An arginine sits on a loop of our target, with two more positive side chains right after it and a sheet with exposed hydrophobic residues alongside. The protein is an IS200/IS605 family transposase from Cyanophyceae, and facing it is an 88-residue minibinder.

Here is the target: MKNDFISSGRSVSDLKAHLVLTTKYRRKVLTGRMIERLQEFLWELCGKWDCKMIEANGESDHIHLLFQYYPQMELPKFFGNVKSVTSRKLRSEFPELFDTYKKAVLWNESYFIASCGGVTISQLKTYVEKQDTPD

And here is the starting binder: EEVALGVTANEAEDGNPTIDIFLIVEGLNPIIITYLQTADGWQVYDVSSKDLSADEALELLAELVRVSPEFRRALLRKLADALAEFDQ

This is the structural model for those sequences.
């Protein structure tokens, strides 16, 4: 299936991004079952937005999505939708979350996004090996 | 190898400012290092890493700062941006 999209004439982009949502106050509230459901919600949302979920993982205080997007995708709108839908659905399926927060909230307001093109360690390692600490 | 870096401003439950430093290293799950502002300055509040101990994650951050001028410049800029949110 992956190679079928190349032949369809759609833009096949290697544009990848990481999204990390952290729980409000970094409380360790996400159980294994909640993380499984979050992965399913993320998979469905990526399908709805016509982007590709590559990986979704979590720990008790955060969820991480690695996804492939396309140049015209409205990323800020997608991220807002991801936050809103995952919070609502998880709180609906796991009412015990109200005991933790006493509000209709799950995630910190701020979230982390990174795309391809981060700092390249090997390049900088080579640079350091050729010179003393320049500053 | 590539390292993606993020810095965000948040708050602890008691209302004190926090800074989250996110590291995405190829082959590892996300590393999240959280600092809390206290009377004694900024202190490590929490470290979340599936693959590393807290000490190992802090050592990785220190190593990146030590060996990479590009990483240092990026971190300083992102810290300045995040800290400016508290001046609103």
């Amino acid at each position: 299936m992956k190679n079928d999209f190349i032949s369809s004439g759609r833009s096949v982009s290697d544009l990848k991004a990481h999204l990390v949502l952290t729980t409000k106050y970094r409380r360790k509230v996400l159980t294994g079952r909640m993380i499984e459901r979050l992965q399913e919600f993320l998979w469905e949302l990526c399908g709805k937005w016509d982007c590709k979920m590559i990986e979704a993982n979590g720990e008790s205080d955060h969820i991480h999505l690695l996804f492939q997007y396309y140049p015209q995708m409205e990323l800020p709108k997608f991220f807002g939708n991801v936050k809103s839908v995952t919070s609502r659905k998880l709180r609906s399926e796991f009412p015990e979350l109200f005991d933790t927060y006493k509000k209709a909230v799950l995630w910190n307001e701020s979230y982390f996004i990174a795309s391809c093109g981060g700092v390249t360690i090997s390049q900088l390692k080579t640079y350091v090996e050729k010179q003393d600490t320049p500053d | 190898e590539e390292v993606a870096l993020g810095v965000t401003a948040n708050e602890a439950e008691d209302g004190n400012p926090t800074i989250d430093i996110f590291l995405i290293v190829e082959g590892l799950n996300p590393i999240i290092i959280t600092y809390l502002q206290t009377a004694d300055g900024w202190q490590v509040y929490d470290v979340s890493s599936k693959d590393l101990s807290a000490d190992e994650a802090l050592e990785l951050l220190a190593e990146l700062v030590r060996v990479s001028p590009e990483f240092r410049r990026a971190l300083l800029r992102k810290l300045a941006d995040a800290l400016a949110e508290f001046d609103q």

Every structure and binding effect here is computed rather than measured. Substitutions and positions belong to the binder; names like R26, our arginine, belong to the target unless I say otherwise. Each mutant is built on the best design so far, the baseline.

## Mutant 1

We begin with E to T at position 2, and predicted affinity is maintained. On the first strand, glutamate only grazes the target, whereas threonine rests against G117 and G118, to no evident benefit. The baseline stays.

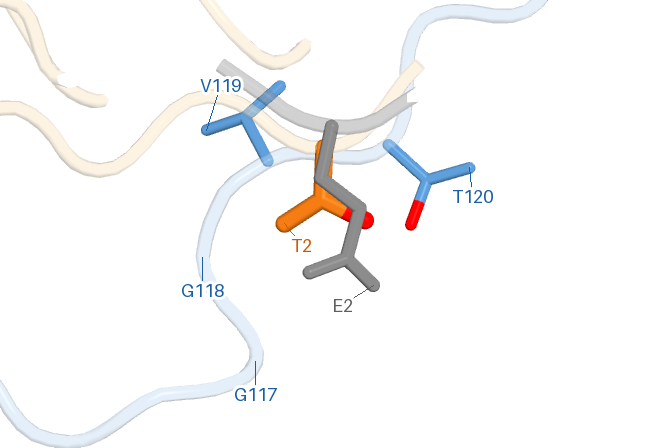
E to T at position 2 beside G117 through T120, with the old side chain gray, the new orange and target residues blue. In every panel, a dashed line is a polar contact in that particular model; the text follows the consensus of the predictions, so the two can differ.

## Mutant 2

With E to Y at position 13, P to M at 30 and K to N at 50, the binder is predicted to bind about as before. All three sit in loops. Tyrosine gives up a salt bridge to R27, methionine keeps proline's partners, and asparagine hydrogen-bonds to E59. The pose shifts, and gains may offset losses. Nothing carries forward.

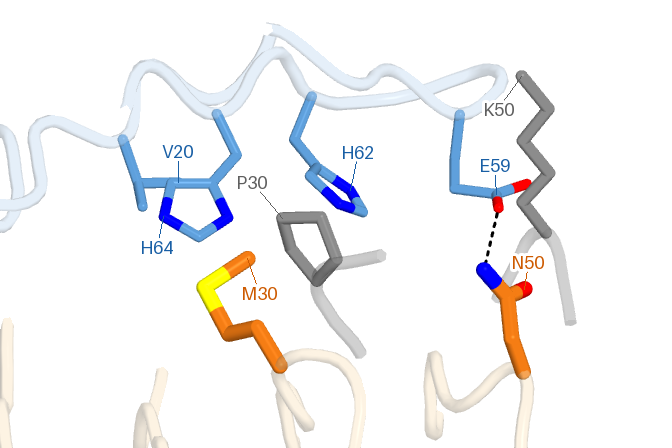
P to M at position 30 and K to N at 50, with V20, E59, H62 and H64.

## Mutant 3

What do F to W at position 22, D to P at 46 and E to F at 70 do? They sharply reduce predicted binding. Tryptophan keeps phenylalanine's partners, but proline cannot replace the fourth strand's salt bridges to R26 and K28, and position 70 leaves V119. The binder shifts, losing its first strand's backbone hydrogen bonds to V119 and I121.

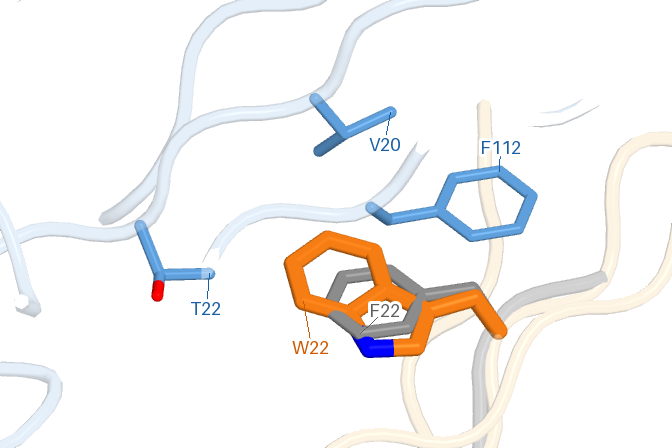
F to W at position 22 near V20, T22 and F112, with the old binder laid onto the new pose.

## Mutant 4

Take P to E at position 30, I to Y at 32, S to R at 48 and L to S at 64. This mutant is expected to associate less readily than the baseline. Glutamate gains hydrogen bonds to H62 and H64. Arginine pairs with D61 but approaches positive R26 and K28, while serine loses leucine's packing on I121. Repulsion and lost packing may both matter in this shifted pose.

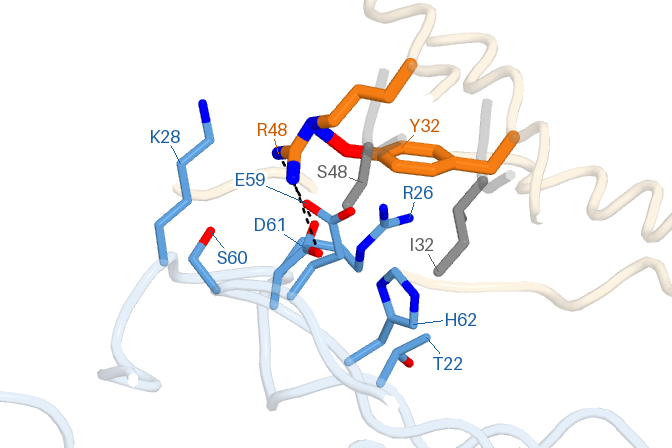
I to Y at position 32 and S to R at 48, near R26, K28, D61 and H62.

## Mutant 5

Following E to R at position 2, F to L at 22 and L to F at 75, predicted affinity increases. Arginine adds a hydrogen bond to the G117 backbone. Leucine, on the second strand, releases T22 but keeps hydrophobic V20 and F112, while the binder's D20 trades R26 for F112. Position 75 has no steady target contact either way. We cannot divide the credit, and all three enter the baseline.

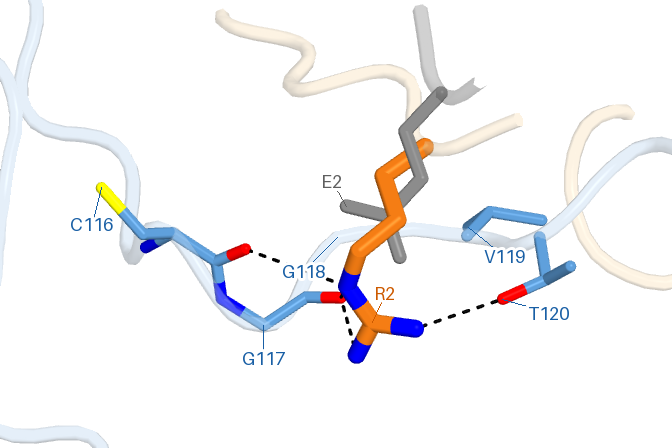
E to R at position 2, beside C116 through T120.

## Mutant 6

Once we make P to R at position 30, the modelled binder holds on much as before. Proline lies against H64; the longer arginine also hydrogen-bonds to N57 and H62. Perhaps those bonds only repay the cost of shedding water. The baseline stands.

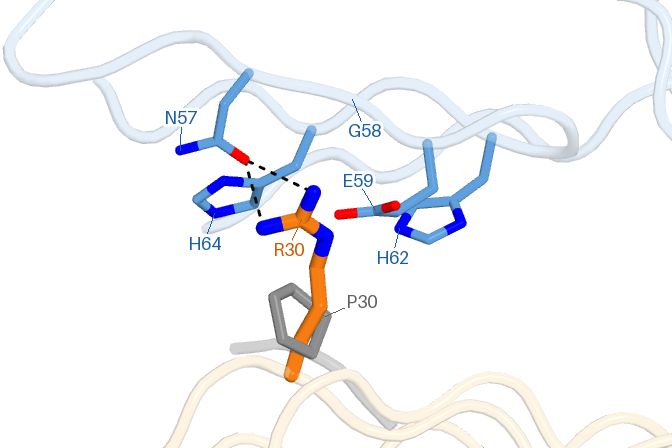
P to R at position 30, with N57, H62 and H64.

## Mutant 7

Next come R to G at position 2, E to Y at 13, D to F at 20 and E to K at 56. Together they greatly reduce predicted binding. Phenylalanine adds packing against R26, but the R27 salt bridge goes, as do hydrogen bonds to G117, I121 and Y127. Flexible glycine may loosen the first strand.

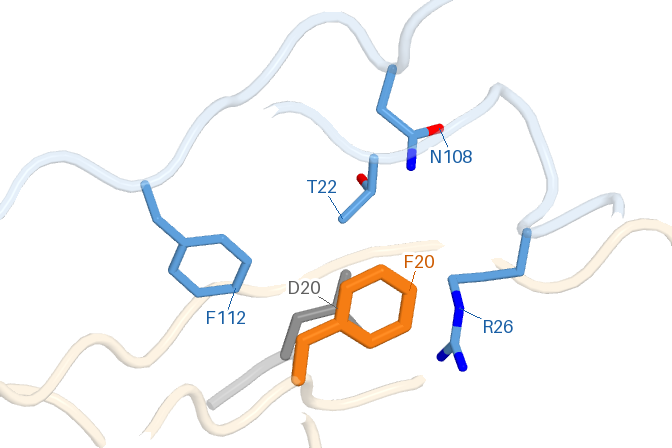
D to F at position 20, among T22, R26, N108 and F112.

## Mutant 8

With E to Y at position 13, T to E at 34 and D to E at 46, the complex is predicted to form less readily. Position 34 turns its hydrogen bond with R26 into a salt bridge, but position 46 loses its own bridge there, and tyrosine forfeits the one to R27. The positive loop seems less well matched overall.

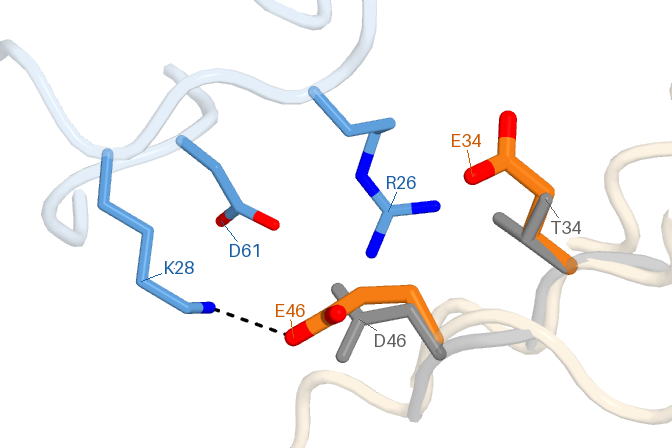
D to E at position 46 and T to E at 34, with R26, K28 and D61.

## Mutant 9

After T to N at position 8, computed affinity rises. Both side chains lie against S110 and F112, but asparagine also hydrogen-bonds to the Y111 backbone. Its longer reach probably explains the gain, even though position 10 loses a bond to the S110 backbone. This lone first-strand substitution joins the baseline.

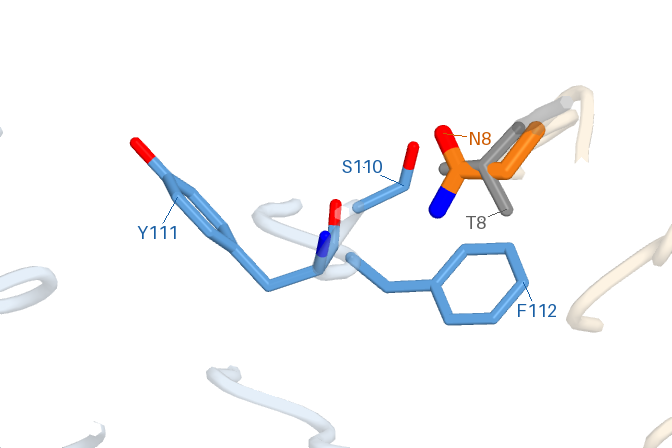
T to N at position 8, beside S110, Y111 and F112.

## Mutant 10

Make E to R at position 13, L to I at 22 and T to Y at 34, and the predicted grip is far looser. Isoleucine keeps leucine's partners, and tyrosine hydrogen-bonds to D61 instead of R26. Position 13 now sets a positive charge beside R27, plausibly turning attraction into repulsion.

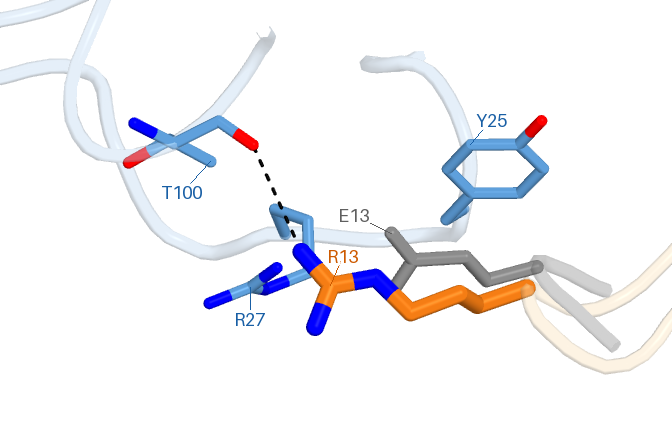
E to R at position 13, with Y25, R27 and T100.

## Mutant 11

The effect of E to D at position 13, S to N at 48 and L to V at 64 is to reduce predicted binding. The first two preserve their links to R27 and D61. Valine, on the first helix, loses I121 and L124, so it may be too short for that hydrophobic patch.

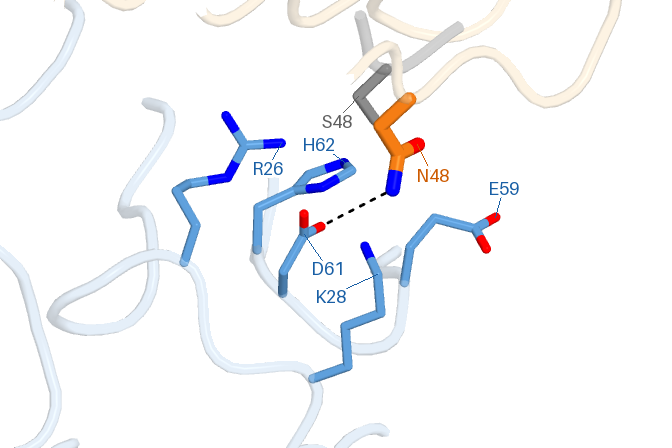
S to N at position 48, near R26, D61 and H62.

## Mutant 12

Now consider V to K at position 3, D to S at 20 and L to F at 64. We expect this mutant to associate far less readily. The pose shifts, backbone bonds to V119 and I121 disappear, serine scarcely reaches F112, and phenylalanine loses leucine's contacts. Charged lysine may suit these hydrophobic surroundings poorly.

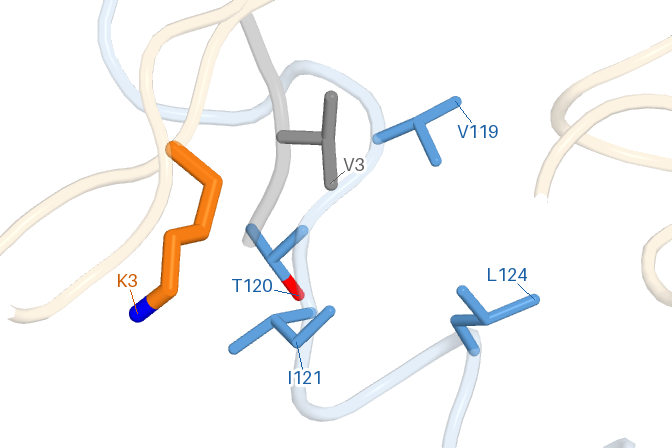
V to K at position 3, with V119, T120, I121 and L124.

## Mutant 13

Following E to M at position 1, D to N at 14, I to L at 24 and P to R at 30, predicted affinity increases. Methionine keeps the I121 backbone bond and may suit greasy L124 better than glutamate. Position 14 still lacks a steady partner, and 24 still meets H18. Arginine again bonds to N57 and H62, which made little difference alone. The contacts don't single out a cause. All four carry forward.

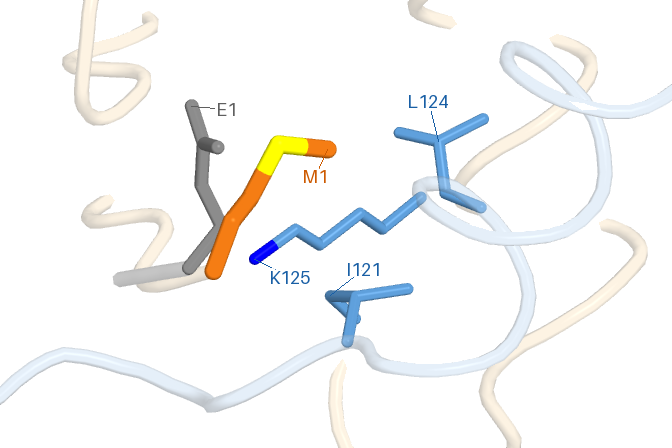
E to M at position 1, beside I121, L124 and K125.

## Mutant 14

With R to T at position 2, V to L at 3, A to L at 4 and I to Q at 32, the modelled binder holds much more loosely. The V119 backbone bond survives, and position 4 gains packing. Glutamine, on the third strand, trades packing against R26 and H62 for a hydrogen bond to T22. That may hurt, though it hardly explains so large a drop.

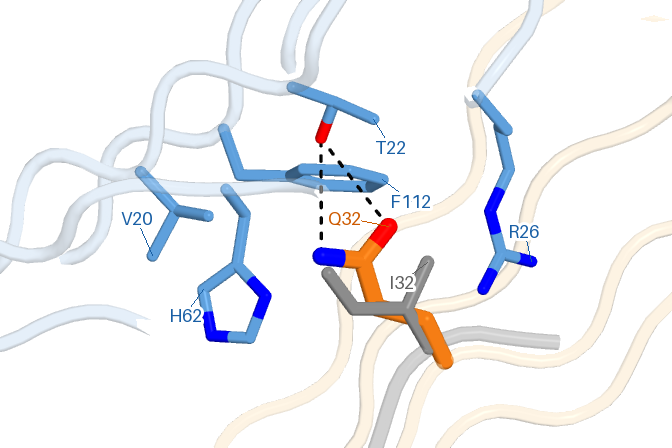
I to Q at position 32, near T22, R26 and H62.

## Mutant 15

What about M to I at position 1, D to L at 20, S to H at 48 and K to N at 50? They reduce predicted binding. Isoleucine retains methionine's contacts, and leucine and histidine add packing. However, position 50's salt bridge to E59 becomes a hydrogen bond, and position 46 loses K28. The missing charge pairs may outweigh the packing.

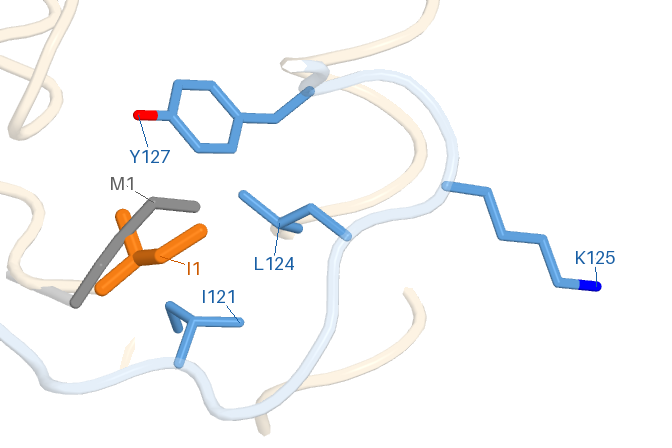
M to I at position 1, with I121, L124, K125 and Y127.

## Mutant 16

Here we have G to Y at position 6, N to A at 10, L to T at 22 and D to E at 46. Association is predicted to be far poorer. In the baseline, these positions meet partners including S110, F112 and R26. The mutant cannot be placed reliably, so its contacts offer no explanation.

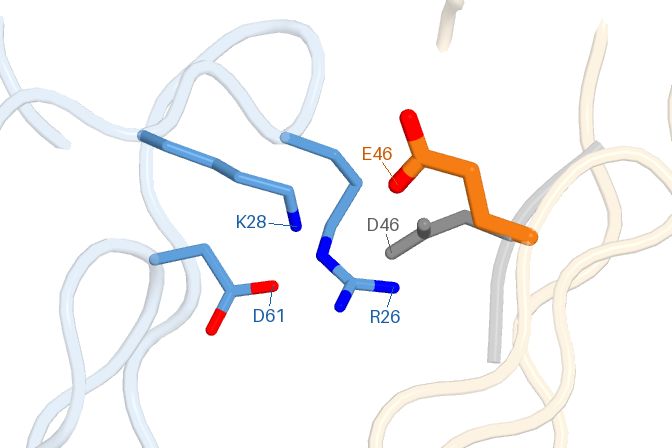
D to E at position 46 near R26, K28 and D61, with the mutant laid onto the baseline's pose.

## What this target wants

The best design is mutant 13, which inherits the substitutions of mutants 5 and 9. It has a confidently modelled interface and far better predicted binding than the start.

Here is its sequence: MRVALGVNANEAENGNPTIDILLLVEGLNRIIITYLQTADGWQVYDVSSKDLSADEALELLAELVRVSPEFRRAFLRKLADALAEFDQ

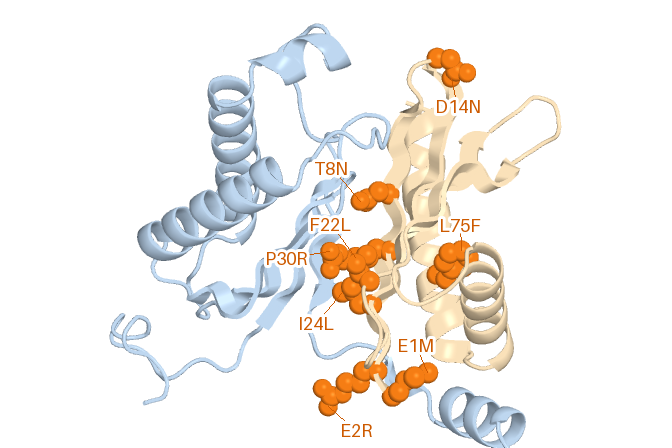
The whole final complex, target pale blue and binder pale orange, with side chains that differ from the start as orange spheres.

The predictions favor a first strand whose positions 1 and 3 pair with the backbone of I121 and V119, and asparagine at 8, the only gain traced to one substitution. They favor hydrophobic side chains on hydrophobic surfaces: methionine at 1, valine at 3 and leucine at 64 around I121 and L124, and leucine at 22 against V20 and F112.

Around R26 and its positive neighbors, they favor acids at 13 and 46, a hydrogen-bonding threonine at 34 and isoleucine packing at 32. Lysine at 50 complements E59, while position 30 tolerates several side chains.

The warnings come from combined substitutions, so hold them more lightly. The predictions argue against unpairing the first strand, replacing leucine at 64, giving up salt bridges for bulk, and bringing more positive charge to that arginine's loop.